# Mutations in a minibinder against thioredoxin

The target is thioredoxin from the PVC group: MPGRIQEAGANEFDSIVASGVVLVDFWAQWCGPCLMQIPILEKVAQKWGDRVKFVKVNVDQNTSIAARHGIRSIPILLLYKDGRVVRQLVGVQSETALDSVLEAVTAAGS

The starting binder is: SRIQRQIRRAVEEEKRVIERIARENGYEVEMGMRFRNDGPLNMEYRLRRDGKTQDLTDGYFRYGGVDLEELREMLVESFRNLIEVLLEQ

Folding the sequences together gives this model.
């Protein structure tokens, strides 16, 4: 299942982000740029799926996760490394921007 | 309310910057906002390029106080990134 974006809820979120490099996409159905983000992430996941776990969290279904992480806007992506947020990416992100940040994070701490 | 008036003013102050970013990239933009009963505001954009119109709703929500300077920065950053994505398509 390389290249898949995993949907995560409150029961599994903390364990998913606890280790490795995890990119988390916070989204909602009413958010047009959030919907634009999903196919971009699928493309990026095909390239990075062996090194980076890709996760999406619906904020309308998971308000506690959004609140606990101080999510102030969507779309927003959080990049975790070994259970800690190392980047916050505000707004929809291009494939070019995602490649750049993933290269930096995987190179700096591998 | 008082905080809503402050937010409206902040968004209005960033309107010229957002309009300039759009024009520099071949877009005309109309901005709107709507306050949600349960949280912060939704931003609504109408973008026009080459006779085509695209309506997009972005969202800002916060479970506490509003930092107006941070809101201004997030609006501009989020819009700039949106334009970059539209241009890459």
């Amino acid at each position: 299942m390389p290249g898949r974006i995993q949907e995560a809820g409150a029961n599994e979120f903390d364990s998913i982000v606890a280790s490795g490099v995890v990119l988390v996409d916070f989204w909602a159905q009413w958010c047009g740029p959030c919907l634009m983000q999903i196919p971009i992430l699928e493309k990026v996941a095909q390239k990075w799926g062996d090194r980076v776990k890709f996760v999406k969290v619906n904020v309308d279904q998971n308000t506690s996760i959004a609140a606990r992480h101080g999510i102030r806007s969507i779309p927003i992506l959080l990049l975790y490394k070994d259970g800690r947020v190392v980047r916050q990416l505000v707004g929809v992100q291009s494939e070019t921007a995602l490649d750049s940040v993933l290269e930096a994070v995987t190179a700096a701490g591998s | 309310s008082r905080i809503q008036r402050q937010i409206r003013r902040a968004v209005e102050e960033e309107k010229r910057v957002i309009e300039r970013i759009a024009r520099e990239n071949g877009y005309e933009v109309e901005m709107g906002m709507r306050f949600r009963n349960d949280g912060p505001l939704n931003m609504e954009y109408r973008l026009r390029r080459d006779g085509k119109t695209q309506d997009l709703t972005d969202g800002y929500f916060r479970y506490g106080g509003v930092d107006l300077e941070e809101l201004r920065e997030m609006l501009v950053e989020s819009f700039r990134n949106l334009i970059e994505v539209l241009l890459e398509q």

All structures and outcomes here are computed predictions, not measurements, and real binding may differ.

1. Q: Binder loop residue Arg36 only grazes target Trp30 and Asp60. With a budget only for variants that improve binding, does R36K qualify?
A: It doesn't; predicted binding is flat. Lys36 makes no lasting contact, suggesting that this position contributes little. Binder Tyr60 gains a backbone hydrogen bond with target Ser73, while binder Phe61 leaves target Val59. The starting design remains the parent, the best so far and the basis for new mutations.

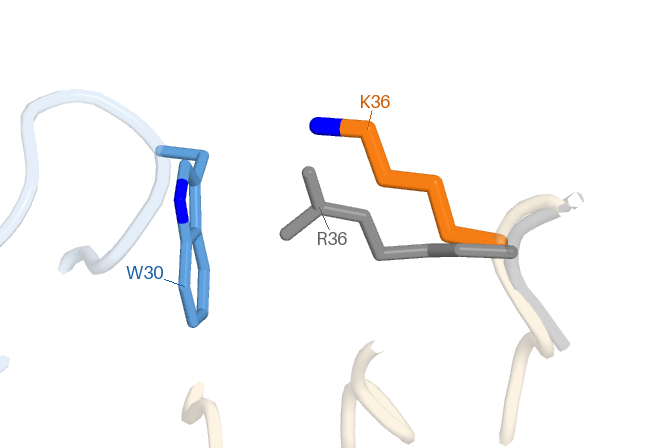
R36K near target Trp30, with the old binder overlaid on the new pose, the old side chain gray, the new one orange and the target blue. Throughout, dashed lines are the polar contacts of just the one model drawn; the discussion ignores those that don't recur across predictions.

2. Q: Met74, in the binder's second helix, rests against target Arg72 and Ser73. Does M74Q improve, impair or maintain binding?
A: It likely maintains it. Gln74 hydrogen-bonds to target Ser73 and meets target Val90, while binder Leu56 loses target Met36. These gains and losses may cancel. The parent keeps Met74.

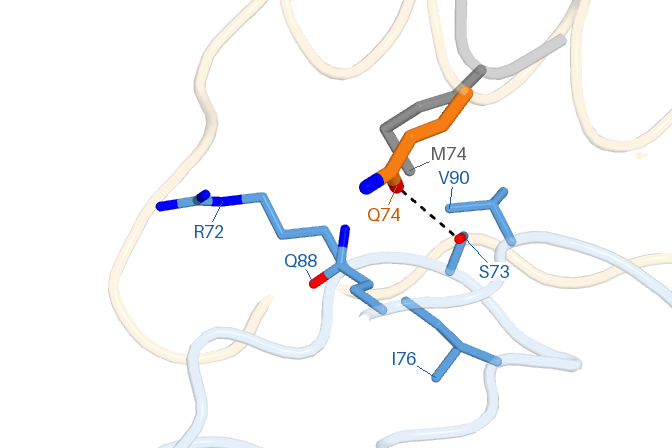
M74Q with target Arg72, Ser73, Ile76, Gln88 and Val90.

3. Q: Binder Glu77, in the same helix, just brushes target Val90. Is the E77V variant a stronger binder than the parent?
A: No, it is predicted to be equivalent. Val77 makes similarly faint contact with target Val90, so a short nonpolar side chain probably buries little extra surface here. Glu77 stays.

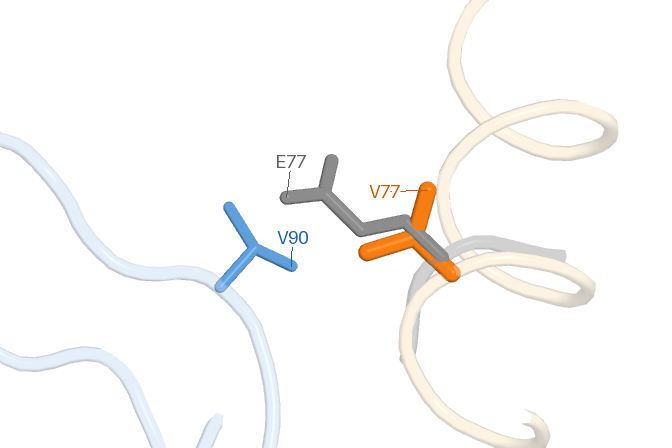
E77V beside target Val90.

4. Q: Leu56, on the binder's third strand, lies against target Met36. Is binding lost with L56F?
A: No, predicted binding is gained, and this variant becomes the parent. Phe56 covers target Pro33 as well as Met36, and binder Pro40 now meets target Trp30. The broader aromatic ring probably fills this nonpolar patch better than leucine does.

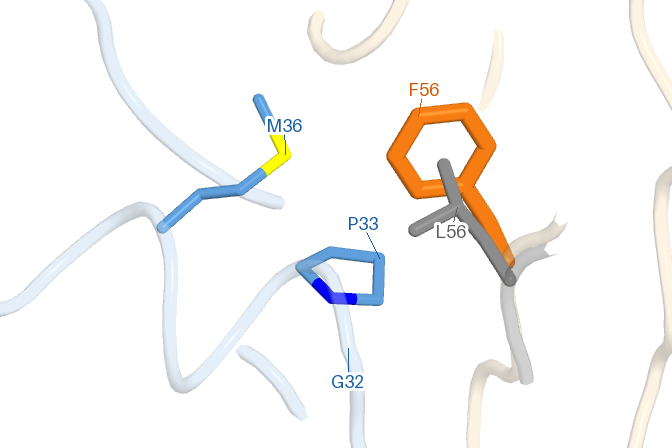
L56F with target Gly32, Pro33 and Met36.

5. Q: Binder Asp58, on the third strand, makes only glancing contact with target Trp30, Pro33, Ile74 and Pro75. What is your verdict on D58M: a help, a hindrance or neither?
A: Neither, really, in the prediction. Met58 settles against target Pro33 and Pro75, but binder Phe61 loses target Val59, which may offset the new packing. The parent is unchanged.

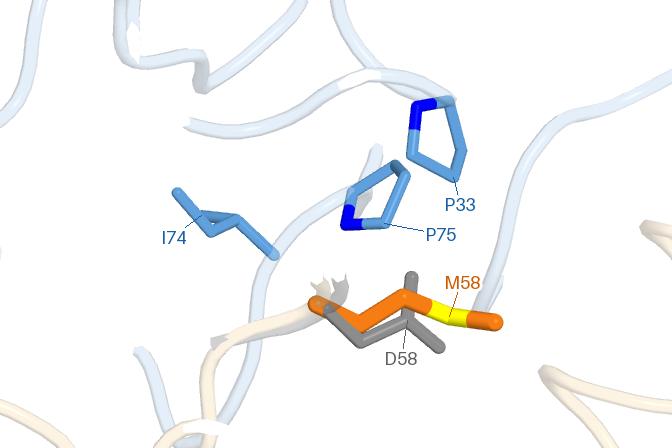
D58M with target Pro33, Ile74 and Pro75.

6. Q: Binder Gly59, on the third strand, shares a backbone hydrogen bond with target Ile74. If only improvements are worth paying for, does G59R qualify?
A: It doesn't; predicted binding goes down. Arg59 keeps that bond, leans on target Trp30 and forms a salt bridge with target Asp60. However, binder Pro40 loses target Trp30 and binder Phe61 loses target Val59. Making room for a side chain may cost more than its contacts return. Gly59 stays.

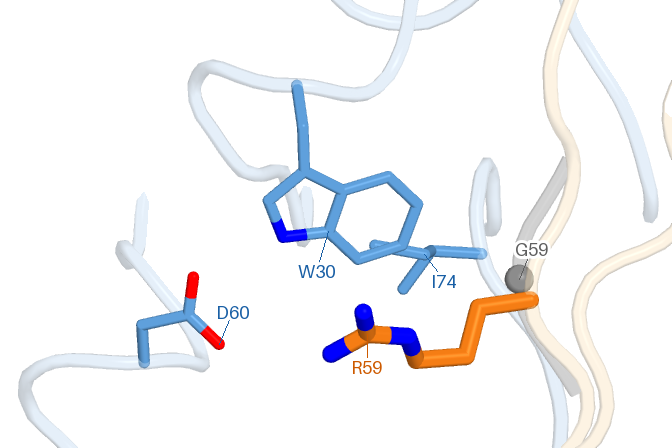
G59R with target Trp30, Asp60 and Ile74.

7. Q: Binder loop residue Tyr63 sits against Ala66 and Ala67 in a target helix. Does the Y63L variant bind more strongly than the parent?
A: No, the two are predicted to be about equal. Leu63 has no steady partner, binder Phe61 leaves target Val59, and binder Glu70 loses its salt bridge with target Arg72. The contacts don't explain why this costs so little. Tyr63 is retained.

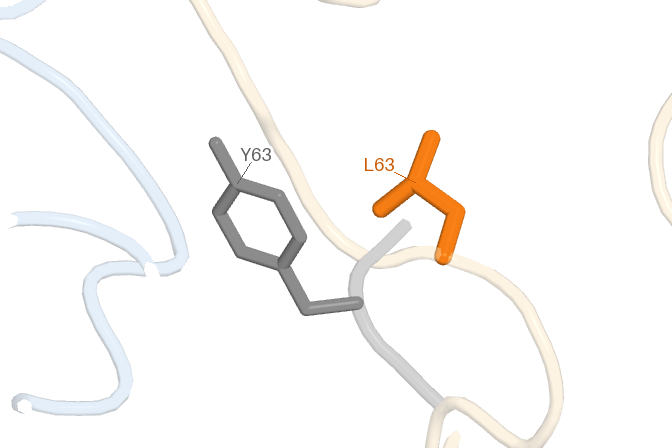
Y63L, with the old binder overlaid on the new pose and no target residue near enough to draw.

8. Q: Val85, in the binder's second helix, nestles among target Met36, Ile40, Val92, Gln93 and Ser94. Is binding lost with V85R?
A: Yes, predicted binding declines sharply. The modelled arrangement is too uncertain to assign contacts to Arg85. A long, charged side chain probably cannot fit the largely nonpolar site that valine occupies. The parent keeps Val85.

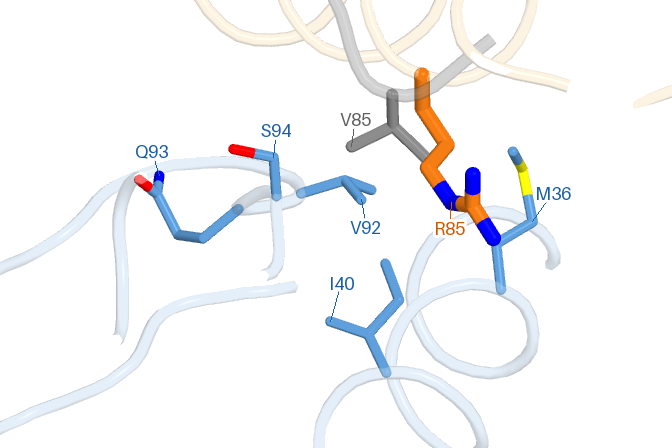
V85R with target Met36, Ile40, Val92, Gln93 and Ser94.

9. Q: Binder Gly59 pairs its backbone with that of target Ile74. Would you call G59S a help, a hindrance or neither?
A: A large predicted hindrance. Ser59 touches target Trp30, but the backbone bond is gone. Binder Pro40 also loses target Trp30, and binder Tyr63 loses target Ala67. Since serine fares worse than arginine, size alone is an unlikely cause; the strand may need glycine's close approach or backbone freedom. Gly59 stays.

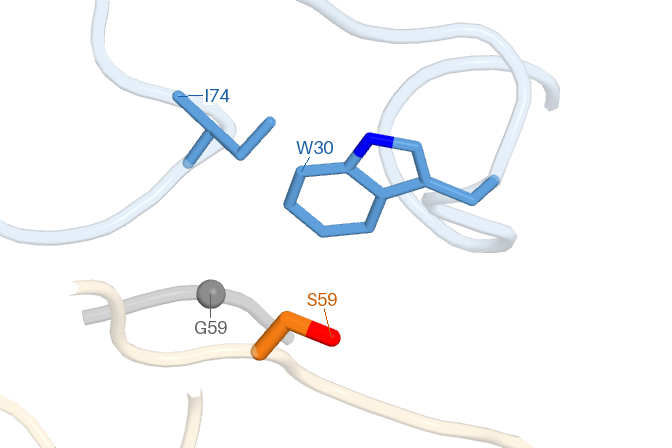
G59S with target Trp30 and Ile74.

10. Q: Binder Asp58 skims target Trp30, Pro33, Ile74 and Pro75. Does D58V earn a place in a budget reserved for better binders?
A: It doesn't; computed binding falls, although Val58 rests on target Pro33. Methionine is tolerated here, so losing the charge is probably not the problem. Valine's branching close to the backbone may fit poorly. The mutation is dropped.

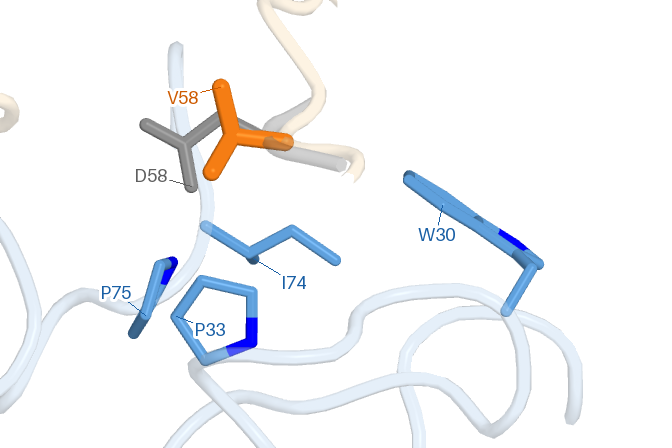
D58V with target Trp30, Pro33, Ile74 and Pro75.

11. Q: Leu41, on the binder's second strand, has no consistent contact with the target. Is the L41F variant a stronger binder than the parent?
A: Yes, it is predicted to be stronger, and it becomes the parent, carrying L56F too. Phe41 makes no consistent contact either. Binder Phe61 trades target Val59 for Trp30, binder Tyr63 gains target Gly70 and Ile71, and binder Pro40 leaves target Trp30. The benefit may be indirect, through repositioning of the binder loop that holds Phe61 and Tyr63.

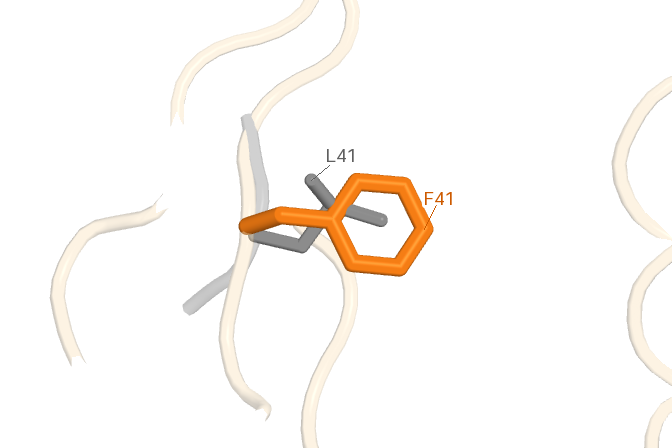
L41F, with no target residue near enough to draw.

12. Q: In this new parent, binder Gly59 still hydrogen-bonds to the backbone of target Ile74. Is binding lost with G59R now?
A: Yes, predicted binding declines. Arg59 keeps the bond and touches target Trp30 and Ile74, and the backbones of binder Tyr63 and Gly65 gain hydrogen bonds to target Arg72. Yet binder Phe61 leaves target Trp30, and binder Glu70 stops packing against target Arg72. Arginine again seems to displace its neighbors, and Gly59 stays.

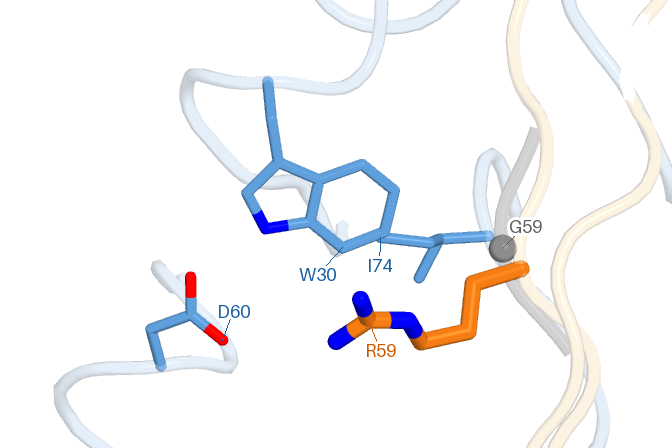
G59R with target Trp30, Asp60 and Ile74.

13. Q: Binder loop residue Phe61 contacts target Trp30, Arg72, Ser73 and Ile74, and shares a backbone hydrogen bond with that arginine. Is F61W a help, a hindrance or neither?
A: A predicted hindrance. Trp61 keeps all these interactions and adds target Val59 and Ile71, so the contacts don't explain the decline. The larger ring may fit only with strain. The parent keeps Phe61.

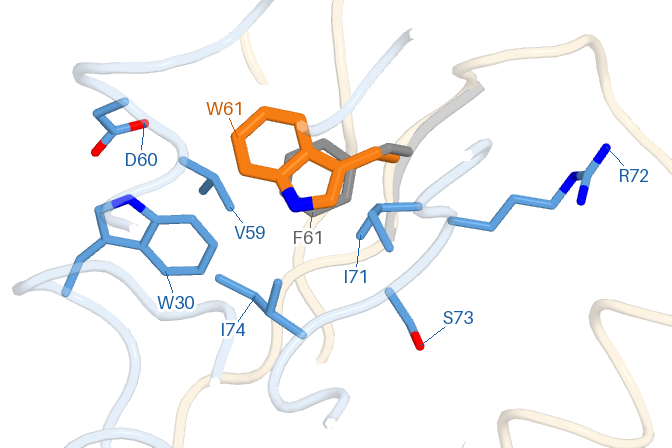
F61W with target Trp30, Val59, Ile71, Arg72, Ser73 and Ile74.

14. Q: Binder Asp58 still only brushes target Trp30, Pro33, Ile74 and Pro75. With L41F in place, and a budget only for improvements, does D58M qualify?
A: It qualifies; predicted binding goes up, and this variant becomes the parent. Met58 lies against target Pro33, and binder Asn42 gains contact with target Trp30. A flexible nonpolar chain may suit this spot better than aspartate or branched valine. The same mutation is neutral without L41F, so its benefit appears to depend on that change.

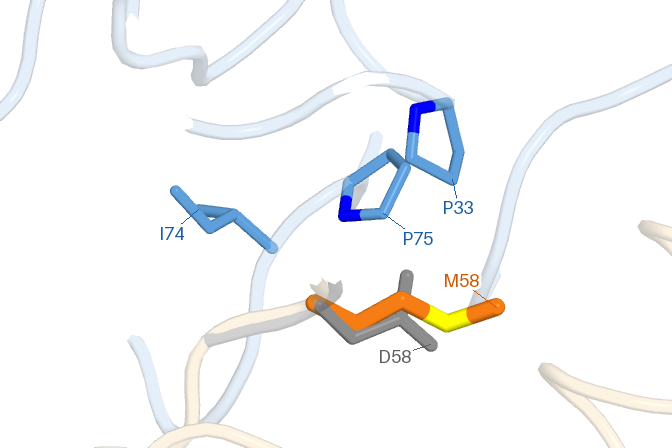
D58M with target Pro33, Ile74 and Pro75.

15. Q: Binder Phe56 covers target Pro33 and Met36. Would you estimate that F56R improves, impairs or maintains binding?
A: It is predicted to impair it greatly. Arg56 reaches the same residues, while binder Tyr63 loses target Gly70. Placing a charge on this nonpolar patch is probably costly, whereas leucine and especially phenylalanine match its chemistry. Phe56 stays.

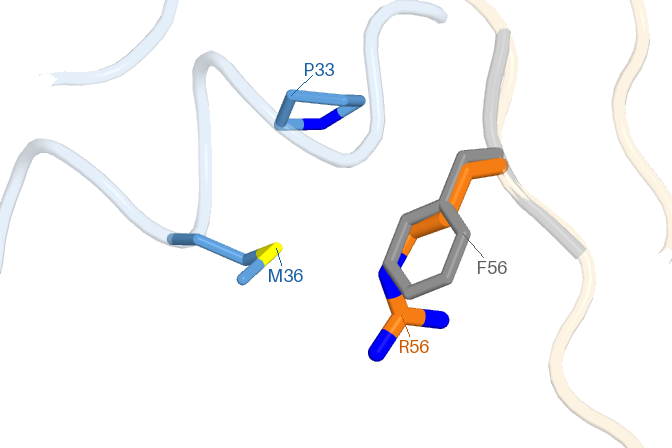
F56R with target Pro33 and Met36.

16. Q: Asn42, on the binder's second strand, rests against target Trp30. Is the N42D variant a stronger binder than the parent?
A: No, it is predicted to be weaker. Asp42 scarcely reaches target Trp30, binder Thr57 loses its backbone hydrogen bond with target Gly32, and binder Phe61 leaves target Trp30 and Ser73. In exchange, binder Arg62 meets target Trp30, and binder Tyr63 touches target Val59 and hydrogen-bonds to target Asp60. A negative charge beside the tryptophan ring may drive this rearrangement. Asn42 is retained.

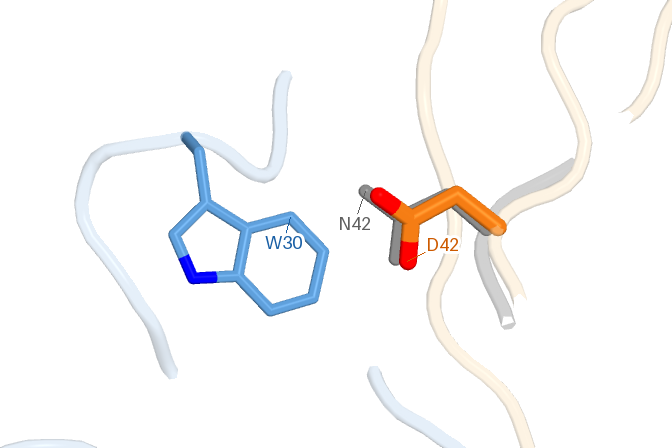
N42D beside target Trp30.

17. Q: Glu84, in the binder's second helix, touches and hydrogen-bonds to target Ser94. Is binding lost with E84R?
A: No, it is predicted to be preserved. Arg84 has no steady partner, which suggests that the hydrogen bond is dispensable. Binder Val85 also loses target Met36 and Ile40, and binder Leu86 loses target Met36; why this is tolerated is unclear. The parent is unchanged.

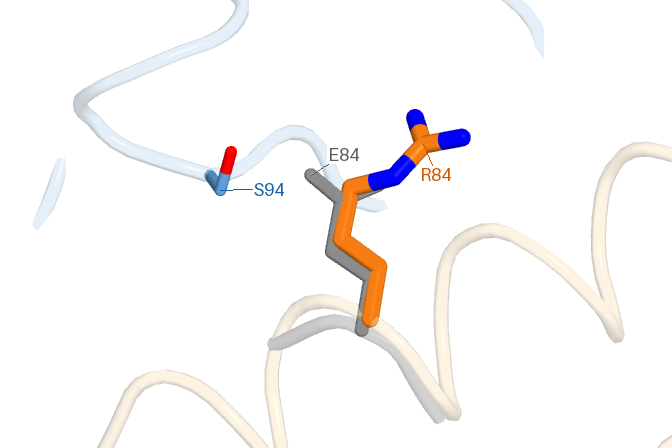
E84R beside target Ser94.

The best design carries L41F, L56F and D58M, and is predicted to bind far better than the starting binder.

Its sequence is: SRIQRQIRRAVEEEKRVIERIARENGYEVEMGMRFRNDGPFNMEYRLRRDGKTQDFTMGYFRYGGVDLEELREMLVESFRNLIEVLLEQ

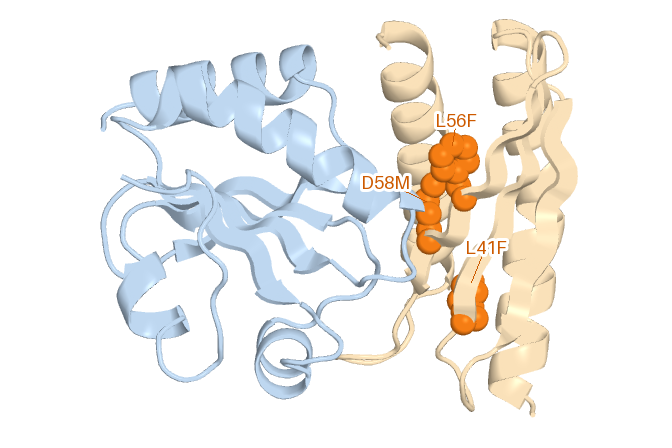
The final complex, with the target pale blue, the binder pale orange and the side chains that differ from the start as orange spheres.

Against this thioredoxin, the predictions favor nonpolar cover over target Pro33, Met36, Ile40 and Val92. An aromatic ring suits binder position 56 and a compact valine suits 85, with binder Leu82 and Leu86 packing alongside. Methionine at binder position 58 helps once Phe41 is present.

They also favor a strand held close by backbone hydrogen bonds, from binder Thr57 to target Gly32 and from binder Gly59 to target Ile74, continued by the bond from binder loop residue Phe61 to target Arg72. Near target Trp30, the preferred binder residues are glycine at 59, phenylalanine at 61 and neutral asparagine at 42. Binder positions 36, 63, 74, 77 and 84 each tolerate the mutation tried, without gain.

The predictions weigh most heavily against arginine at binder positions 56 and 85 and serine at 59. They also disfavor arginine at 59, valine at 58, tryptophan at 61 and aspartate at 42, even where these mutations bring new contacts.